# Side-chain requirements at a nanobody–antitoxin interface

The starting design is a 118-residue nanobody whose three complementarity-determining regions (CDRs) lie across the helices and strands of an addiction module antitoxin from the Terrabacteria group.

Target sequence: MYRVEISPAADRDLEKLKSRIRMQDFEQLRNAVRSLAEEPRPRGVRKIRGTKKAYRIRVGNYRVVYDVYDSDNLVLILQIARRSETTYRQ

Starting design: EVQLVESGGGVVQPGRSLRLSCAASGFLFSFYVMHWVRQAPGKGLEWIGNINQGGSTEYNPSLKSLVTISRDDSTNTLYLQMNSLRAEDTAIYYCARKLIYYGNLSYWGKGTLVTVSS

All structures and binding effects are computed predictions rather than measurements. Numbering is sequential along each chain and follows no antibody scheme.

In CDR1, Leu28, Phe31 and Tyr32 surround target Leu14 on a largely hydrophobic helical surface. CDR2 meets the target's first strand, while Arg97 and Lys98 of CDR3 form salt bridges with target Asp11 and Glu5, respectively. Each step modifies the parent sequence, meaning the best design so far.

## 1. G26E

Binder Gly26 makes a backbone hydrogen bond to target Lys18. Glutamate comes out behind in the prediction, with no reliable pose. Despite the complementary charge, the loop may need glycine's conformational freedom.

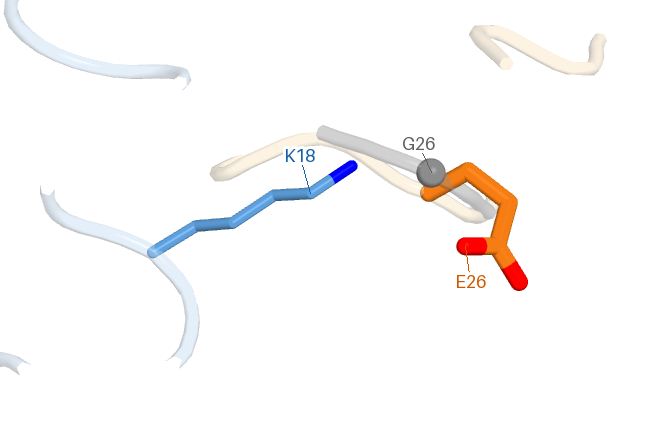
G26E beside target Lys18, with the old residue gray, the new orange and the target blue. In every panel, a dashed line is a polar contact in that particular model; the text goes by what most predictions agree on, which may be fewer bonds.

## 2. F31V

Binder Phe31 sits among target Leu14, Phe26, Leu29, Arg30 and Val33. Valine is predicted to be deleterious and leaves the docking uncertain. Its short, branched side chain probably cannot fill this pocket.

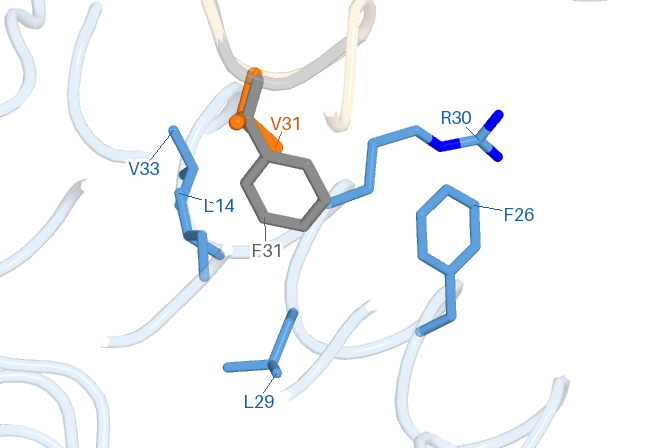
F31V, overlaid on the parent pose, among target Leu14, Phe26, Leu29, Arg30 and Val33.

## 3. G54D

Binder Gly54 grazes target Arg34. Aspartate is predicted to be neutral and is not retained. It lies near target Glu38, where repulsion may offset any attraction to the arginine.

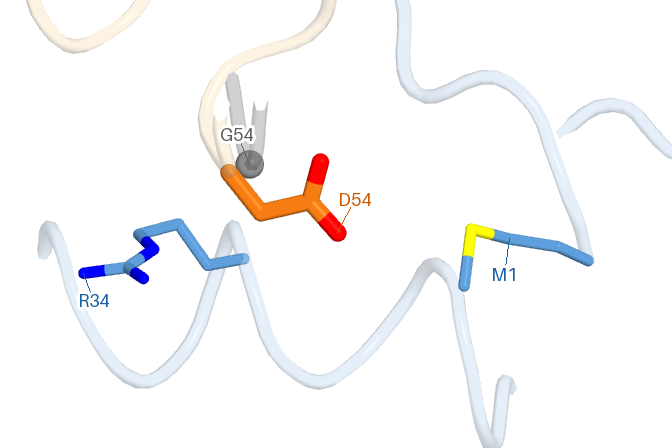
G54D near target Met1 and Arg34.

## 4. F31A+S56F

Binder Phe31 fills the helical pocket, whereas Ser56 only brushes target Met1. The pair comes out far behind in the prediction, without a dependable pose. An emptied pocket is a plausible cause, although added bulk at position 56 may contribute.

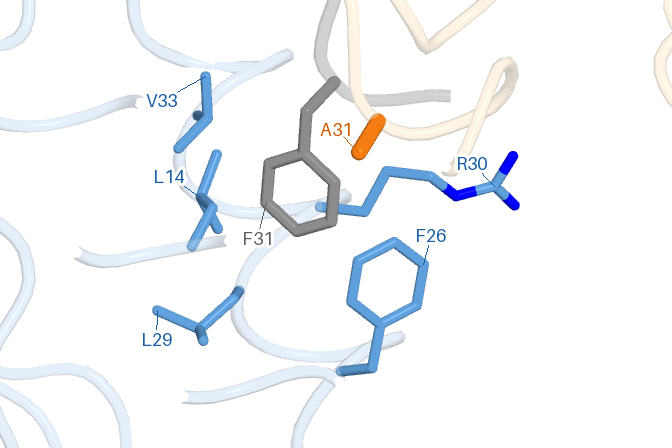
F31A among target Leu14, Phe26, Leu29, Arg30 and Val33.

## 5. S56T+L99P

Binder Ser56 skims target Met1, and Leu99 rests against target Asp11. The prediction is essentially unchanged, so the parent sequence stays. Neither new residue holds a consistent contact, suggesting that the original contacts matter little.

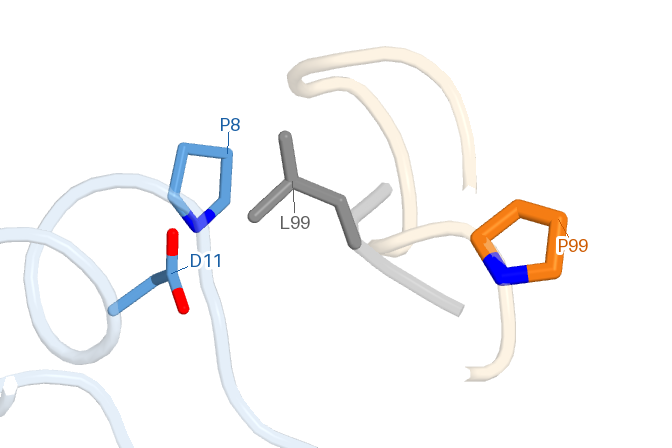
L99P near target Pro8 and Asp11.

## 6. F31E+R97K

These mutations replace the binder's pocket residue, Phe31, and Arg97, the partner of target Asp11. Together they are predicted to be strongly deleterious. No trustworthy pose emerges, but burying a carboxylate is probably costly, and lysine may not reproduce arginine's salt-bridge geometry.

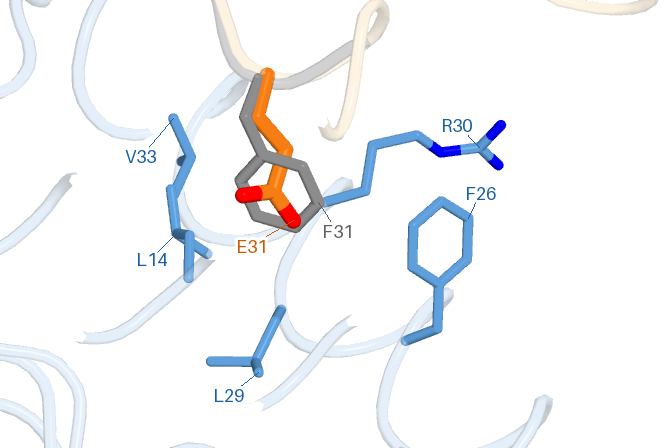
F31E, overlaid on the parent pose, facing target Leu14, Phe26 and Val33.

## 7. L28P+Y32S

Binder Leu28 touches target Leu14, Lys18 and Phe26; Tyr32 touches target Ile6 and Leu14 and hydrogen-bonds to Asp11. The variant falls behind in the prediction and cannot be placed confidently. Both mutations plausibly reduce the cover over target Leu14.

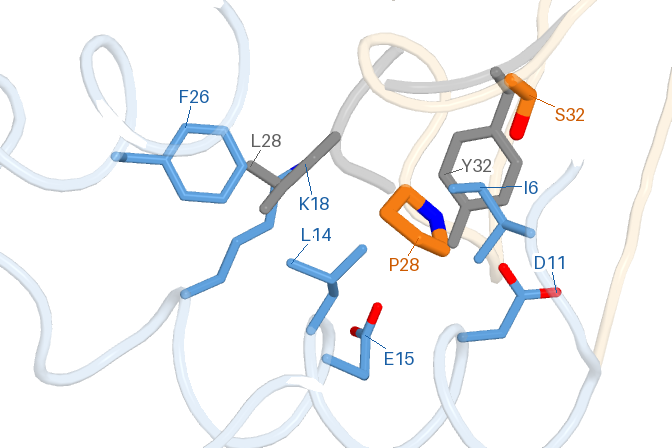
L28P+Y32S with target Ile6, Asp11, Leu14, Lys18 and Phe26.

## 8. F31K+S56V

The binder's pocket-filling Phe31 changes along with Ser56, at the edge of target Met1. The predicted effect is strongly deleterious, and the binding mode is unresolved. Lysine is long, but its charge probably suits the nonpolar pocket poorly.

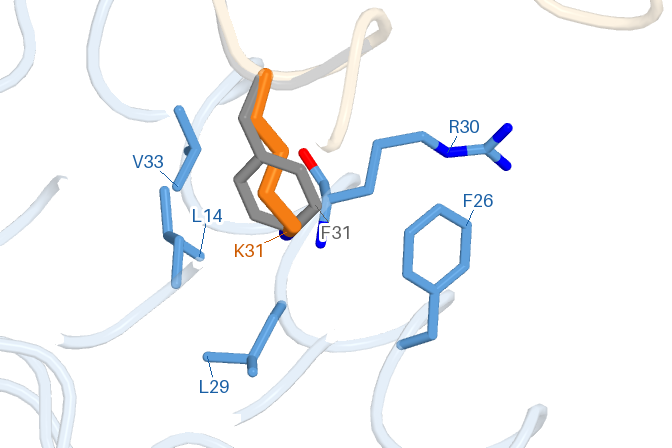
F31K, overlaid on the parent pose, facing target Leu14, Phe26 and Arg30.

## 9. S56M+Y102V

Binder Ser56 scarcely reaches target Met1, and Tyr102 has no regular partner. The pair is predicted to be neutral and is set aside. Met56 settles against target Met1 while binder Gln53 loses its packing against target Val4, perhaps an even trade.

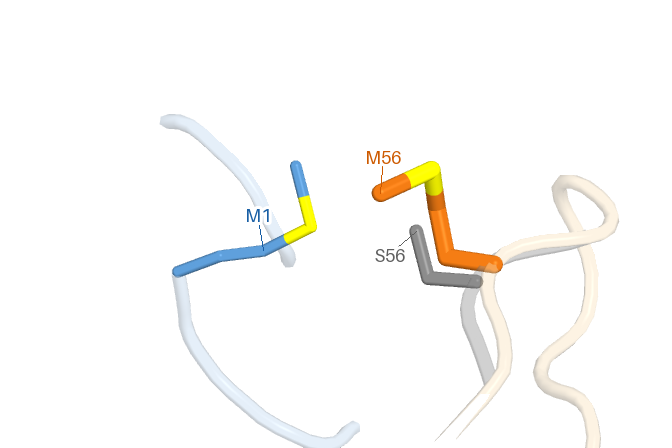
S56M beside target Met1.

## 10. N52F+E58D

Binder Asn52 lightly touches target Met1 and Tyr2, and Glu58 forms a salt bridge with target Arg3. This variant comes out behind in the prediction, its placement uncertain. The shorter acid may miss the arginine, or the ring may crowd the interface.

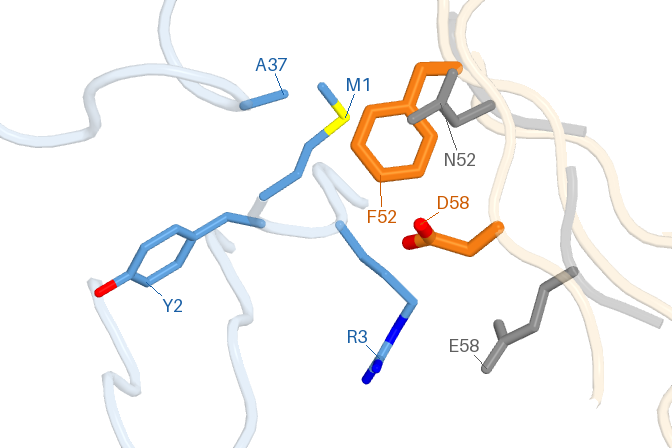
N52F+E58D near target Met1, Tyr2, Arg3 and Ala37.

## 11. Y32S+N104Y

Binder Tyr32 engages target Ile6, Asp11 and Leu14, whereas Asn104 makes no lasting contact. The combination is predicted to be deleterious and yields no reliable pose. Sharing Y32S with step 7, it implicates the lost ring and hydrogen bond, though neither step isolates that mutation.

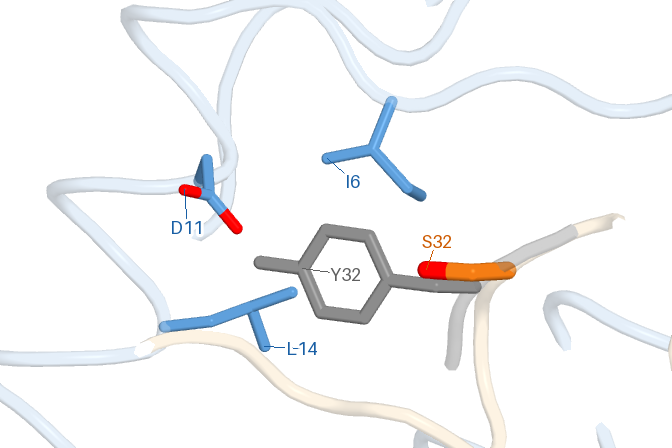
Y32S with target Ile6, Asp11 and Leu14.

## 12. F31Y+Y32K

Binder Phe31 occupies the pocket, and its neighbor Tyr32 bonds to target Asp11. Changing both puts the design far behind in the prediction, with doubtful docking. A buried hydroxyl at position 31, lost aromatic packing at 32, or both could be responsible.

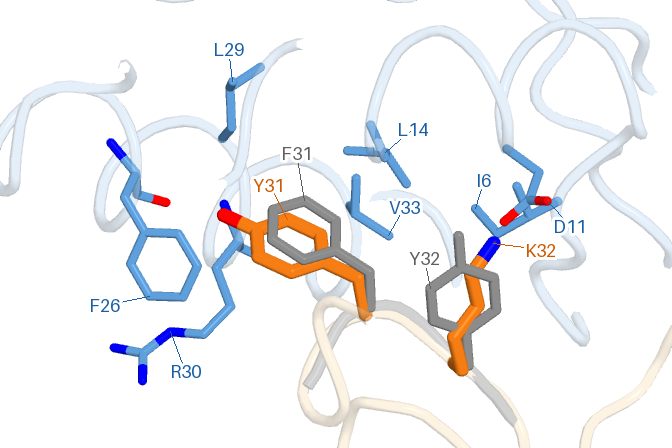
F31Y+Y32K, overlaid on the parent pose, near target Ile6, Asp11, Leu14 and Phe26.

## 13. Q53Y+Y101L

Binder Gln53 hydrogen-bonds to the target's Val4 backbone and touches its Val33; Tyr101 lies against target Leu74 and Leu76. The mutations are predicted to be deleterious. Without a credible pose, loss of the glutamine's hydrogen bond is only a candidate explanation.

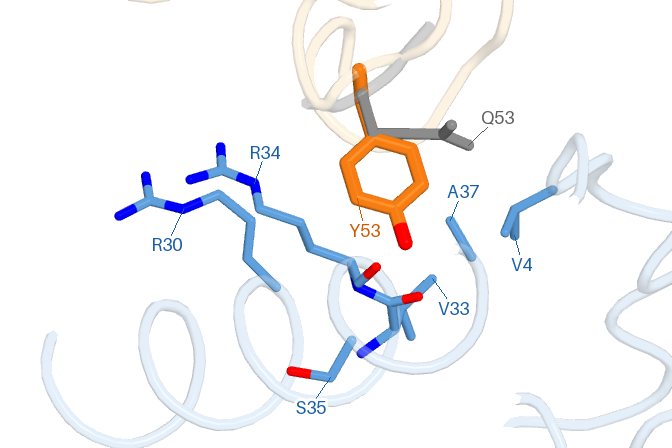
Q53Y near target Val4, Val33 and Arg34.

## 14. Y101K

Binder Tyr101, against target Leu74 and Leu76, now changes alone. Lysine comes out ahead in the prediction and enters the parent sequence. It hydrogen-bonds to target Tyr69 and still touches Leu76, suggesting that its hydrocarbon stem preserves packing while its amine reaches a polar partner. Binder Gln53 and Ile100 also gain contacts with target Arg34 and Glu5, respectively.

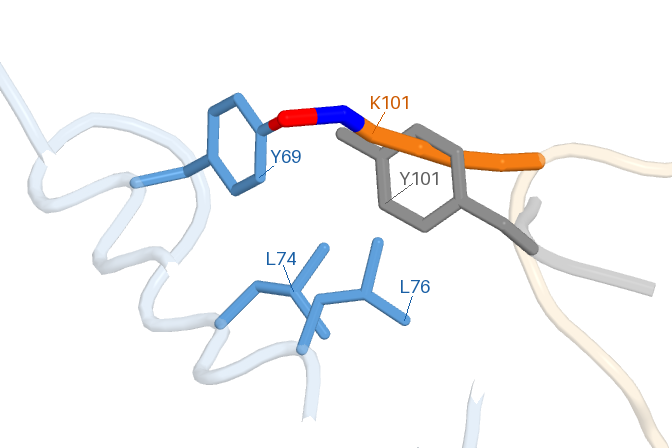
Y101K with target Tyr69, Leu74 and Leu76.

## 15. L28F+L105H

Binder Leu28 meets target Leu14, Lys18 and Phe26, while Leu105 has no stable contact. The pair is predicted to be beneficial and is carried forward. Phe28 additionally reaches target Ile21, and His105 meets target Pro8, so either may help by extending the interface. Elsewhere, binder Asp73 pairs with target Arg34, which binder Gln53 no longer touches, and Ile100 gains a backbone hydrogen bond to target Glu5.

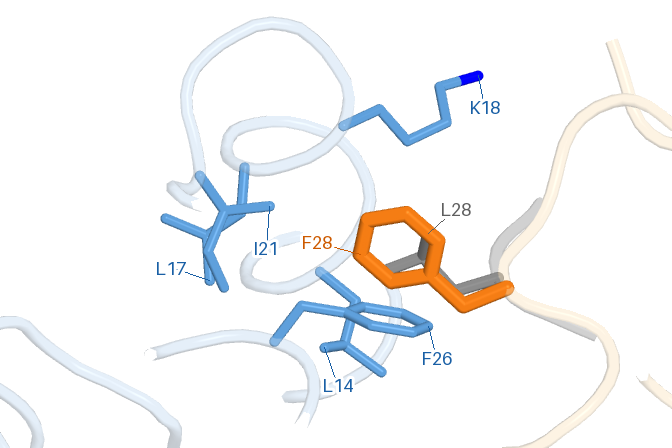
L28F among target Leu14, Leu17, Lys18, Ile21 and Phe26.

## 16. F31M+K98L

Binder Phe31 still fills the pocket, but Lys98 no longer holds target Glu5 steadily. The variant comes out far ahead in the prediction and becomes the parent sequence. Met31 keeps the same pocket partners, and Leu98 only grazes target Glu5. Binder Leu99 and Lys101 gain packing against target Glu5 and Leu74, respectively. Flexible, nonpolar methionine may fit more comfortably, or leucine may reposition CDR3. The contacts neither separate these possibilities nor explain so large a gain.

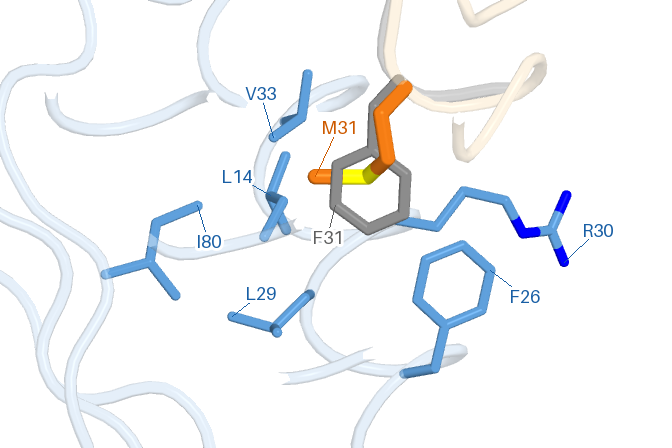
F31M among target Leu14, Phe26, Leu29, Arg30, Val33 and Ile80.

## 17. I100Y

Binder Ile100 engages target Glu5 through both packing and a backbone hydrogen bond. Tyrosine is predicted to be deleterious. That bond survives, but the packing disappears, as does binder Lys101's backbone bond to the same glutamate. The larger ring probably disturbs the loop's alignment with the strand.

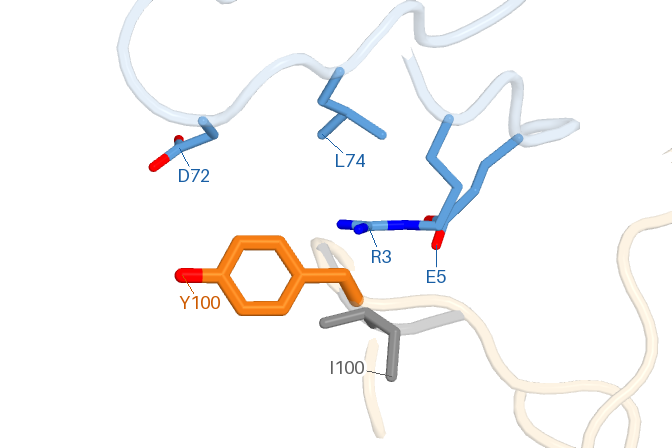
I100Y near target Arg3, Glu5, Asp72 and Leu74.

## 18. F28Y+R97Y

Binder Phe28 now touches target Leu14, Lys18 and Phe26, and Arg97 pairs with target Asp11. The variant comes out far behind in the prediction. Tyr28 keeps those partners, but Tyr97 hardly reaches the aspartate, and some contacts with target Leu29 and Glu5 vanish. The missing salt bridge is the likelier cause, although it is not tested alone.

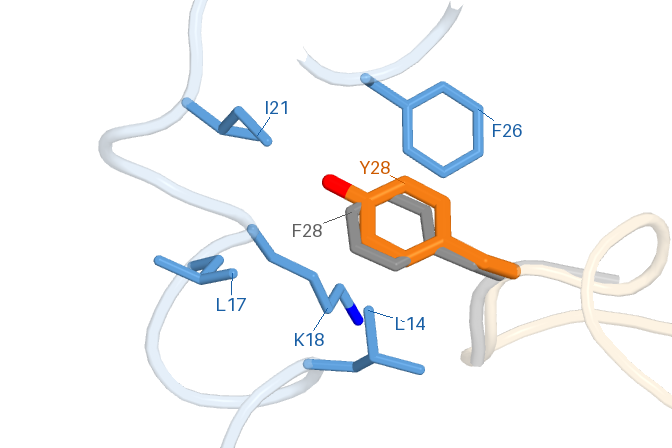
F28Y among target Leu14, Leu17, Lys18, Ile21 and Phe26.

## The resulting interface

The best design is that of step 16, which carries L28F+F31M+K98L+Y101K+L105H and comes out far ahead of the start in the prediction.

Final design: EVQLVESGGGVVQPGRSLRLSCAASGFFFSMYVMHWVRQAPGKGLEWIGNINQGGSTEYNPSLKSLVTISRDDSTNTLYLQMNSLRAEDTAIYYCARLLIKYGNHSYWGKGTLVTVSS

In its confidently modelled interface, binder Lys101 rests against target Tyr69 and Leu74, and binder His105 touches target Pro8 and hydrogen-bonds to Asp11.

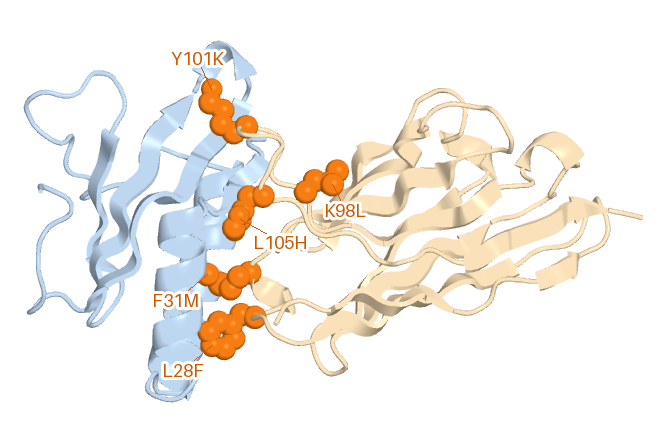
The final complex, with the target pale blue, the binder pale orange and mutated side chains as orange spheres.

On the target's helices, the predictions favor substantial hydrophobic side chains from CDR1: phenylalanine at binder position 28, methionine or phenylalanine at 31, and tyrosine at 32, which joins Arg97 and His105 around target Asp11. Along the strands, they favor binder Gln53 for hydrogen bonding, isoleucine over tyrosine at 100, and the long, polar-tipped lysine at 101. Binder positions 54, 56, 99 and 102 appear more tolerant, at least in the starting design.

The predictions argue against small or charged residues at binder position 31, glutamate at 26, and removal of Tyr32 or Arg97. Much of this rests on paired mutations; the clearest single-mutation evidence supports keeping the binder's Gly26 and Ile100, using Lys101, and filling the pocket at position 31 with more than valine.